# Substitutions in a nanobody against a Paenibacillus carrier protein

The target is a carrier domain-containing protein from Paenibacillus.

Target sequence: MIERRDRRELEYKVVQIVQALLGTKEVSMETCLLGQHGILDSVTAVALVVQLEQAFEISFGDEDLTLDNLSSAGTIVAFLEKRMDDKDH

Starting nanobody, numbered sequentially rather than by an antibody scheme: QLQLVESGGGLVQAGGSLRLSCTASGRTYFMGWFRQGPGKEREFVARIRWSDGSTYYADSVKGRFTISRDNAKNTLYLQMNSLKSEDTAVYYCAAERTGFDENDFFALSWGKGTRVTVSS

The two are predicted to dock like this:
Amino acid sequence: MIERRDRRELEYKVVQIVQALLGTKEVSMETCLLGQHGILDSVTAVALVVQLEQAFEISFGDEDLTLDNLSSAGTIVAFLEKRMDDKDH
Amino acid sequence: QLQLVESGGGLVQAGGSLRLSCTASGRTYFMGWFRQGPGKEREFVARIRWSDGSTYYADSVKGRFTISRDNAKNTLYLQMNSLKSEDTAVYYCAAERTGFDENDFFALSWGKGTRVTVSS
């Protein structure tokens, strides 16, 4: 289980990565990144995946590259929490 | 099917410069550079957007590398200055696929890569 402090650090880090990638601080946990109204193109979306892999020392398999996991900073944080729980034990 | 061919790699001393090129077989709207160093995972380097020319760089290369393109030639460039040994990698050009599968958000067209070796 990720502690409350650890979750806030995770949220901050994910939002920072997305803000840098987009060149704007106008990114919230709910900002739509991918999907019908998503603001990322395919090259930038792959860049996001690669940056997340480096920052959190994880790998995305093909089954992980989904809108459920990656459509917003919020869904990314949820995915990372599950992956880090598995990693920590 | 979009084809990407990189060139310009080689051996260079630290502090030196190289210019990479990537020629696409057709028009594409989003292009970028990625790299993979020896024994390392793939790393994002830079991307450029066709419509407004906006650029984005990984922190590790910001201020040293410049991405640009020549739309008339369908050619993407990466000017690499102040090279460091950490920049040693195979550099890959990537572009948005020209397909009709809307569910394939992460599928890119990739070149075969060009090797850059930075010696101390």

Every structure here, and every gain, loss or neutral effect, is computed rather than measured.

## Valine in place of Phe106

Once valine replaces the nanobody's Phe106, the predicted interaction is severely undermined. In the starting design, this CDR3 ring rests against a hydrophobic patch formed by target Leu34, Ala45, Val46, Val49, Leu65 and Leu70. The candidate has no reliable bound structure, probably because valine, though nonpolar, is too short to span that patch. The starting sequence remains the working design.

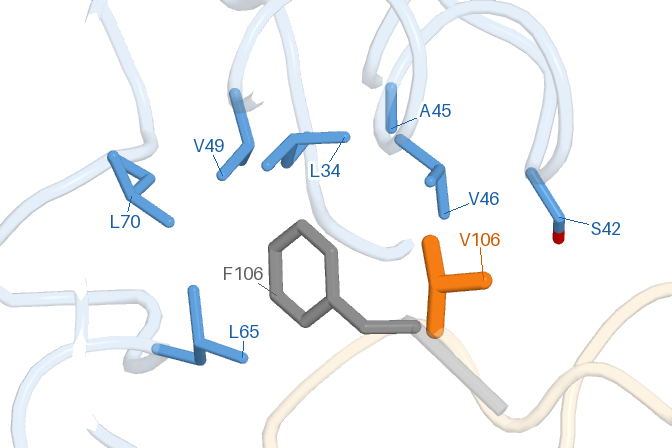
Valine (orange) in place of Phe106 (gray), with target residues including Leu34, Val46 and Leu65 in blue. These views use one predicted model apiece and draw its polar contacts as dashes; the text follows the consensus of the predictions, so the two can differ.

## Alanine in place of Leu108

Alanine in place of Leu108, also in CDR3, is likely a setback. Leucine covers Ser42, Val43 and Val46 at the start of a target helix, whereas the candidate's placement is uncertain. A lone methyl group presumably leaves too much of that surface exposed, and leucine stays.

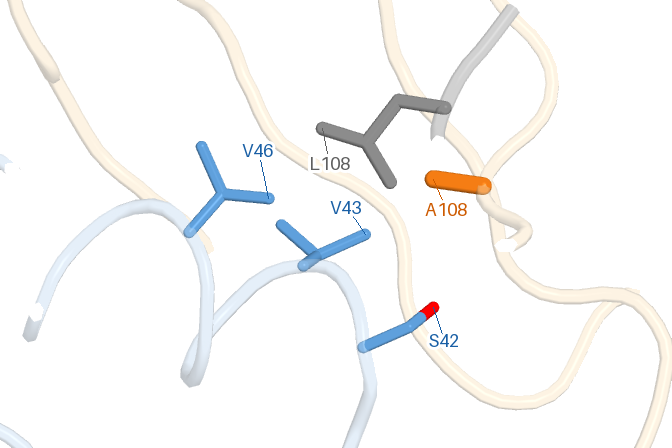
Alanine in place of Leu108, beside target Ser42, Val43 and Val46.

## Aspartate in place of Arg47

Aspartate in place of Arg47, just before CDR2, basically leaves predicted binding where it is. Both residues hydrogen-bond to target Thr44, which may be why the charge reversal is tolerated. Aspartate also touches target Val43, but sits near the like charge of target Asp41.

Elsewhere, nanobody Phe44 gains target Leu21, nanobody Tyr56 trades target Ala20 for Leu22, and nanobody Glu96 loses target Ser42. These shifts appear to cancel, and the substitution is not kept.

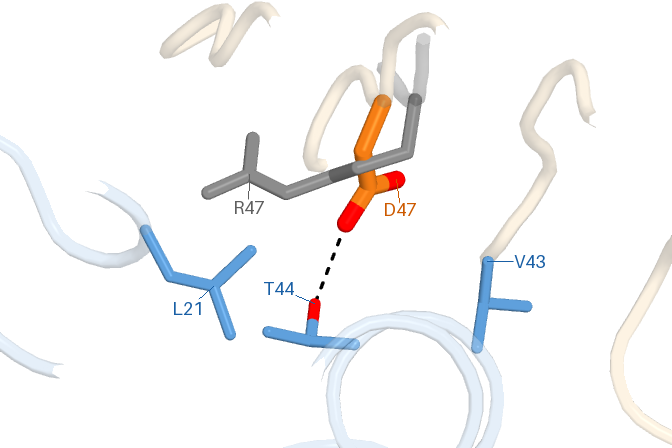
Aspartate in place of Arg47, with target Leu21, Val43 and Thr44.

## Isoleucine in place of Thr98

The nanobody with isoleucine in place of Thr98 is a weaker predicted hit than the working design. This CDR3 threonine has no consistent contact with the target, yet the candidate cannot be placed with confidence. The contacts do not explain the loss, and threonine is retained.

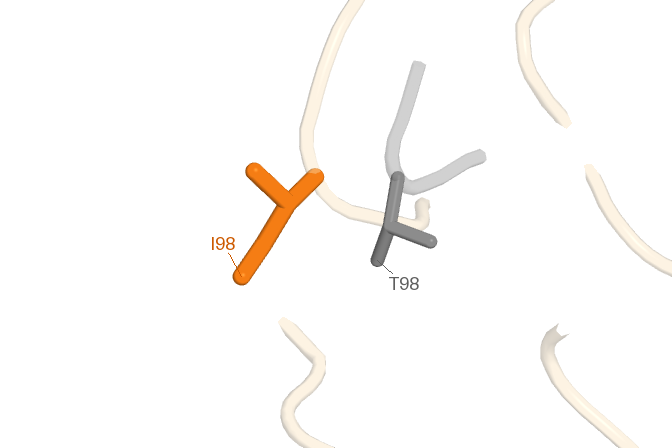
Isoleucine in place of Thr98, overlaid on the working design's pose, with no target residue near enough to draw.

## Threonine in place of Glu96

With threonine in place of Glu96, the nanobody is predicted to bind far more loosely than the working design. Glutamate reaches from CDR3 to target Ser42, while the candidate has no dependable binding mode. A shorter, branched side chain may fall short of the serine or reshape the loop, so glutamate stays.

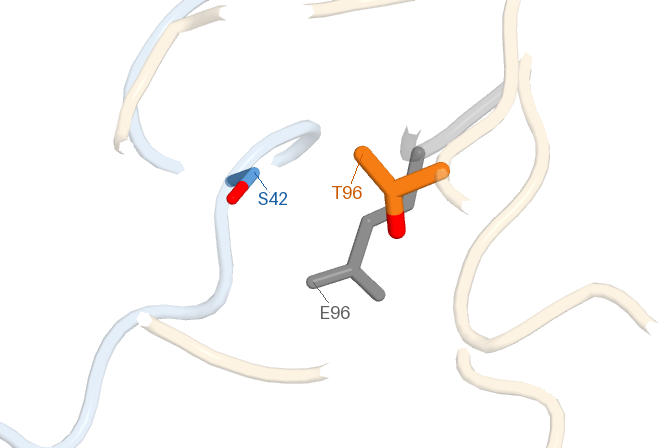
Threonine in place of Glu96, next to target Ser42.

## Arginine in place of Tyr56

If we introduce arginine in place of Tyr56, we see much looser predicted binding. The tyrosine, at the far edge of CDR2, lies against target Ala20 and Leu21. With arginine, no convincing complex emerges, suggesting that a flexible, charged side chain suits this nonpolar spot poorly. The candidate is set aside.

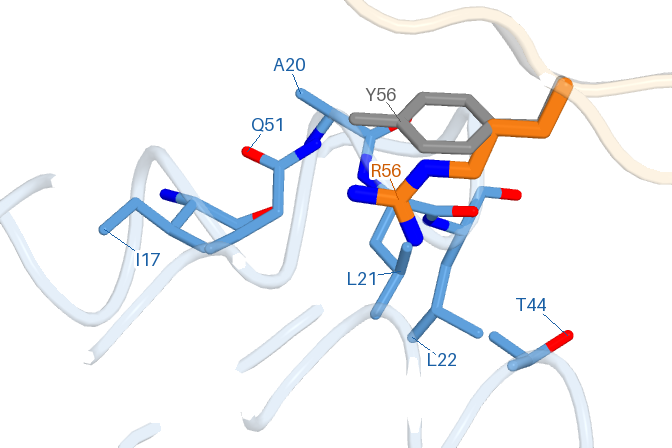
Arginine in place of Tyr56, overlaid on the working design's pose near target Ala20, Leu21 and Gln51.

## Asparagine in place of Leu108

Once asparagine replaces the nanobody's Leu108, the modelled interaction is greatly weakened. Leucine's fit against target Ser42, Val43 and Val46 gives way to an uncertain pose. Asparagine is not much smaller, so the likelier problem is a polar amide facing valines that offer it no side-chain hydrogen bonds. The working design is unchanged.

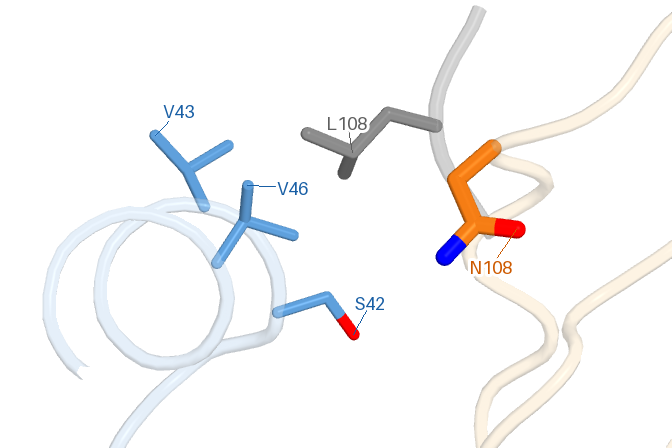
Asparagine in place of Leu108, with target Ser42, Val43 and Val46.

## Valine in place of Ala95

Valine in place of Ala95 is likely a major setback. Alanine, at the base of CDR3, only grazes target Val43, and the candidate finds no clear placement. The added methyl groups may crowd the target helix or the nanobody's own loop. Alanine is kept.

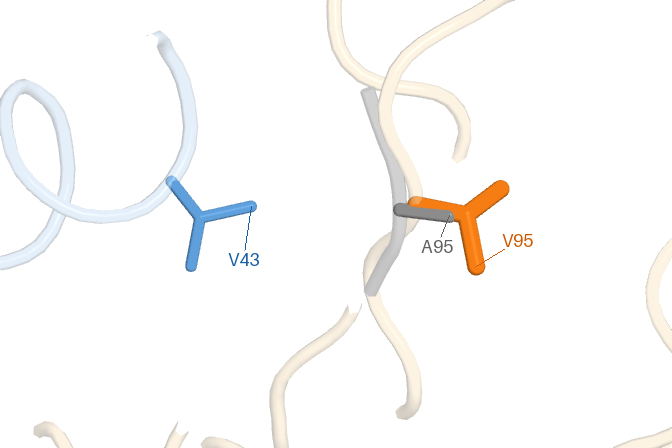
Valine in place of Ala95, near target Val43.

## Tyrosine in place of Arg49

Tyrosine in place of Arg49 pushes predicted binding downward. This CDR2 arginine only brushes target Asp41, but opposite charges can attract without close packing. Losing that attraction is a possible cause, though the candidate's structure is too uncertain to tell. Arginine remains.

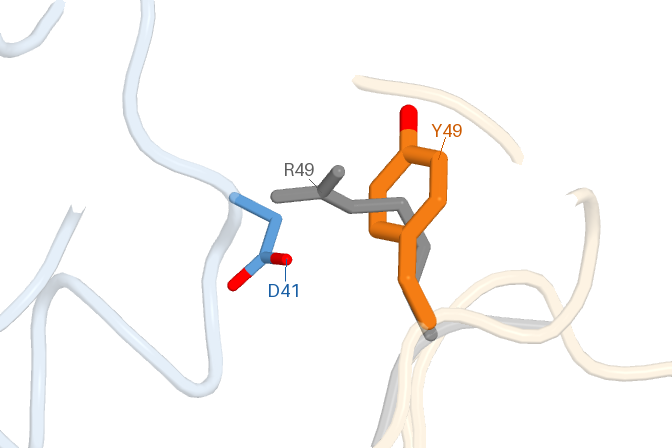
Tyrosine in place of Arg49, near target Asp41.

## Methionine in place of Leu108

The nanobody with methionine in place of Leu108 is a weaker computed hit than the working design. No trustworthy pose shows methionine taking over leucine's contacts with target Ser42, Val43 and Val46. Taken with alanine and asparagine, this suggests that the site favors leucine's branched shape as well as its nonpolar character. Leucine again stays.

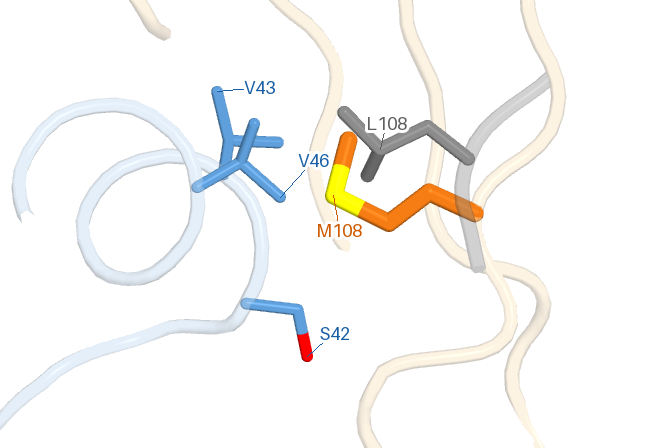
Methionine in place of Leu108, alongside target Ser42, Val43 and Val46.

## Histidine in place of Phe30

With histidine in place of Phe30, the nanobody is predicted to bind more tightly than the working design. Either ring at this CDR1 position lies against target Asp41 and Val43, but the more polar histidine may be a better neighbor for the aspartate.

The gain comes even though target Ser42 loses its contact with nanobody Glu96 and its backbone hydrogen bond with nanobody Phe105. This candidate becomes the working design.

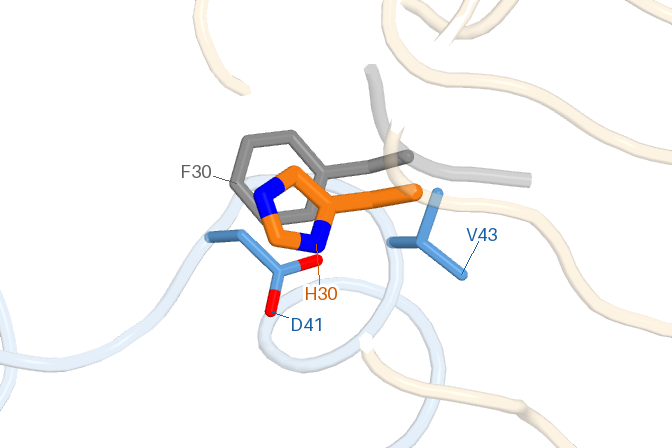
Histidine in place of Phe30, with target Asp41 and Val43.

## Proline in place of Ser54

If we introduce proline in place of Ser54, we see predicted binding hold about steady. Neither residue at this CDR2 position engages the target consistently. The backbone hydrogen bond between nanobody Phe105 and target Ser42 returns without a clear benefit, and proline is not carried forward.

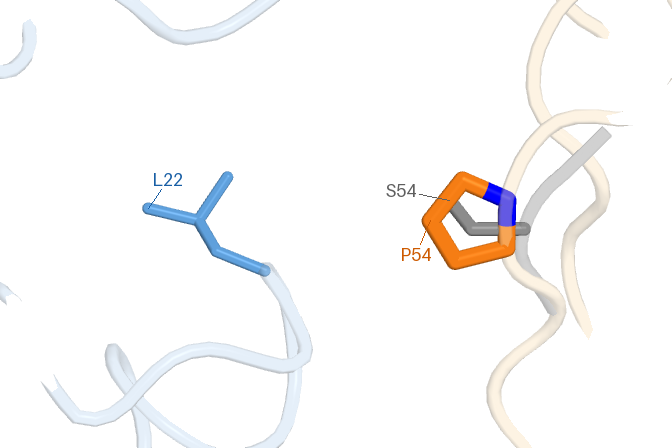
Proline in place of Ser54, with target Leu22.

## Valine in place of Ala94

Once valine replaces Ala94, at the start of CDR3, the predicted interaction is undermined. Alanine scarcely reaches target Val43, whereas valine presses against it. More contact is not always better, and here the extra bulk may disturb an already close fit. The working design keeps alanine.

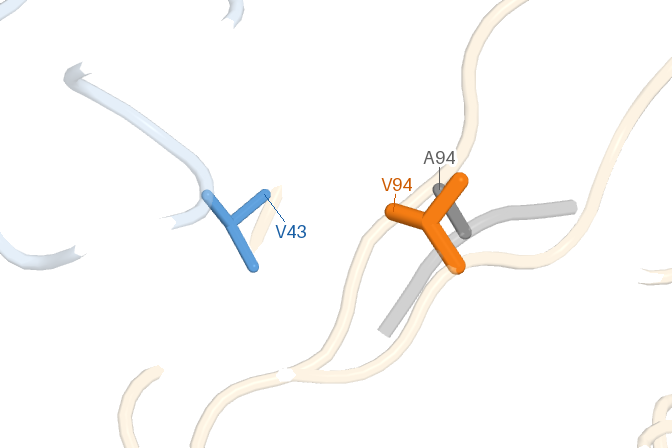
Valine in place of Ala94, beside target Val43.

## Isoleucine in place of Tyr56

Isoleucine in place of the nanobody's Tyr56 is likely an improvement. In the working design, tyrosine touches target Ala20 and Leu21 and hydrogen-bonds to target Gln51. Isoleucine retains only Leu21, which nanobody Phe44 now also contacts.

Given arginine's poor showing here, a compact hydrophobic fit around that leucine seems to matter more than the hydrogen bond. Ile56 joins His30 in the working design.

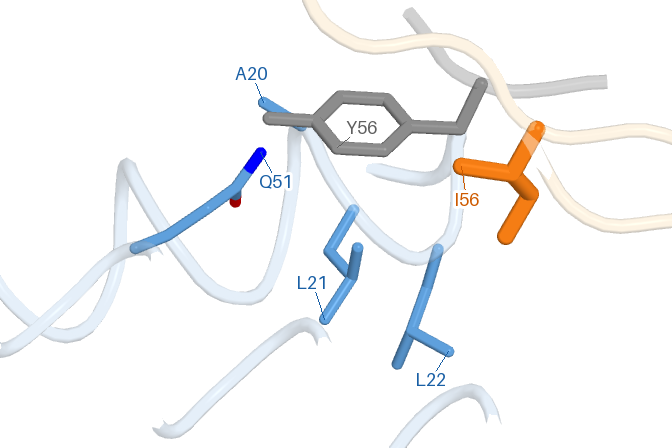
Isoleucine in place of Tyr56, with target Ala20, Leu21, Leu22 and Gln51.

## Isoleucine in place of Thr28

Isoleucine in place of Thr28, in CDR1, pushes predicted binding upward. Neither residue has a lasting contact with the target, so the effect is probably indirect, perhaps through loop shape.

Nanobody Arg47 and Ile56 gain contacts with target Val43 and Thr44, respectively, and nanobody Glu96 forms a hydrogen bond to target Ser42. Meanwhile, nanobody Phe34 loses target Val50, and nanobody Phe44 loses target Gln51. Ile28 is carried forward.

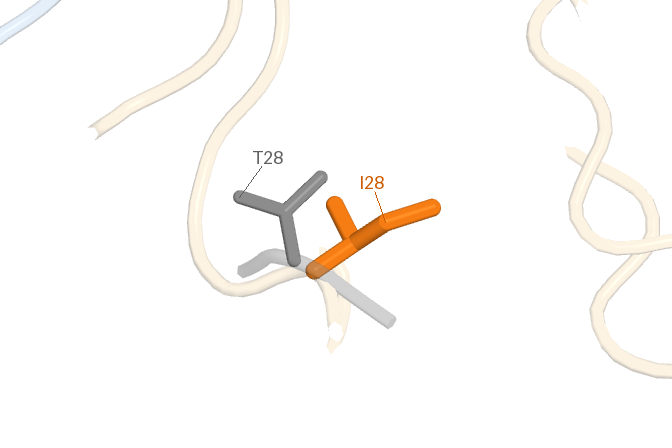
Isoleucine in place of Thr28, with no target residue close enough to show.

## Lysine in place of Gly32

The nanobody with lysine in place of Gly32 is a far weaker predicted hit than the working design. Glycine, on the strand following CDR1, makes only glancing contact with target Val43, and the candidate has no credible bound arrangement. There is probably little room for a long, charged side chain against this helix. Glycine stays.

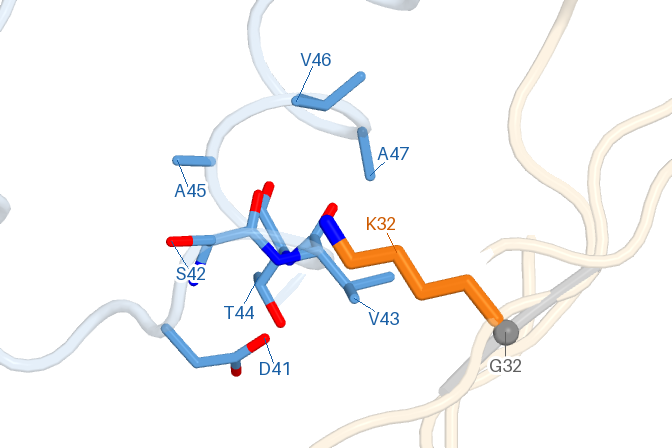
Lysine in place of Gly32, overlaid on the working design's pose beside target residues Asp41 through Ala47.

## The final design

The best design combines isoleucine in place of Thr28, histidine in place of Phe30 and isoleucine in place of Tyr56. It is predicted to be far better than the starting nanobody, and its interface is modelled with confidence.

Final sequence: QLQLVESGGGLVQAGGSLRLSCTASGRIYHMGWFRQGPGKEREFVARIRWSDGSTIYADSVKGRFTISRDNAKNTLYLQMNSLKSEDTAVYYCAAERTGFDENDFFALSWGKGTRVTVSS

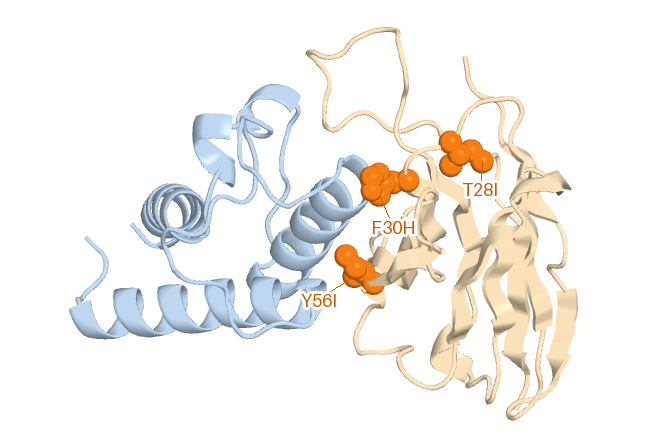
The final complex, with the target in pale blue, the nanobody in pale orange and the substituted side chains as orange spheres.

## What this target wants from a binder

The predictions favor well-fitted hydrophobic side chains along the target helix that begins at Ser42. On the nanobody, that means a large ring at Phe106 for the patch around target Leu34, Val46 and Leu65, and leucine at 108 over target Val43 and Val46. Nanobody Phe34, Phe44 and Phe105 extend this surface, although no candidate tests them. Isoleucine at 56 suits target Leu21, and isoleucine at 28 appears to help indirectly.

Target Asp41, Ser42 and Thr44 take polar partners in the final model. Nanobody His30 lies against Asp41, Glu96 hydrogen-bonds to Ser42, and Arg47 forms a salt bridge with Asp41 and a hydrogen bond to Thr44. Aspartate does about as well at 47 in the starting design, so a positive charge there may be optional.

The predictions disfavor extra bulk at nanobody Gly32, Ala94 and Ala95, all close to target Val43. They also argue against shrinking Phe106 or Glu96, replacing Leu108 with a smaller, polar or unbranched residue, and introducing tyrosine at 49, arginine at 56 or isoleucine at 98.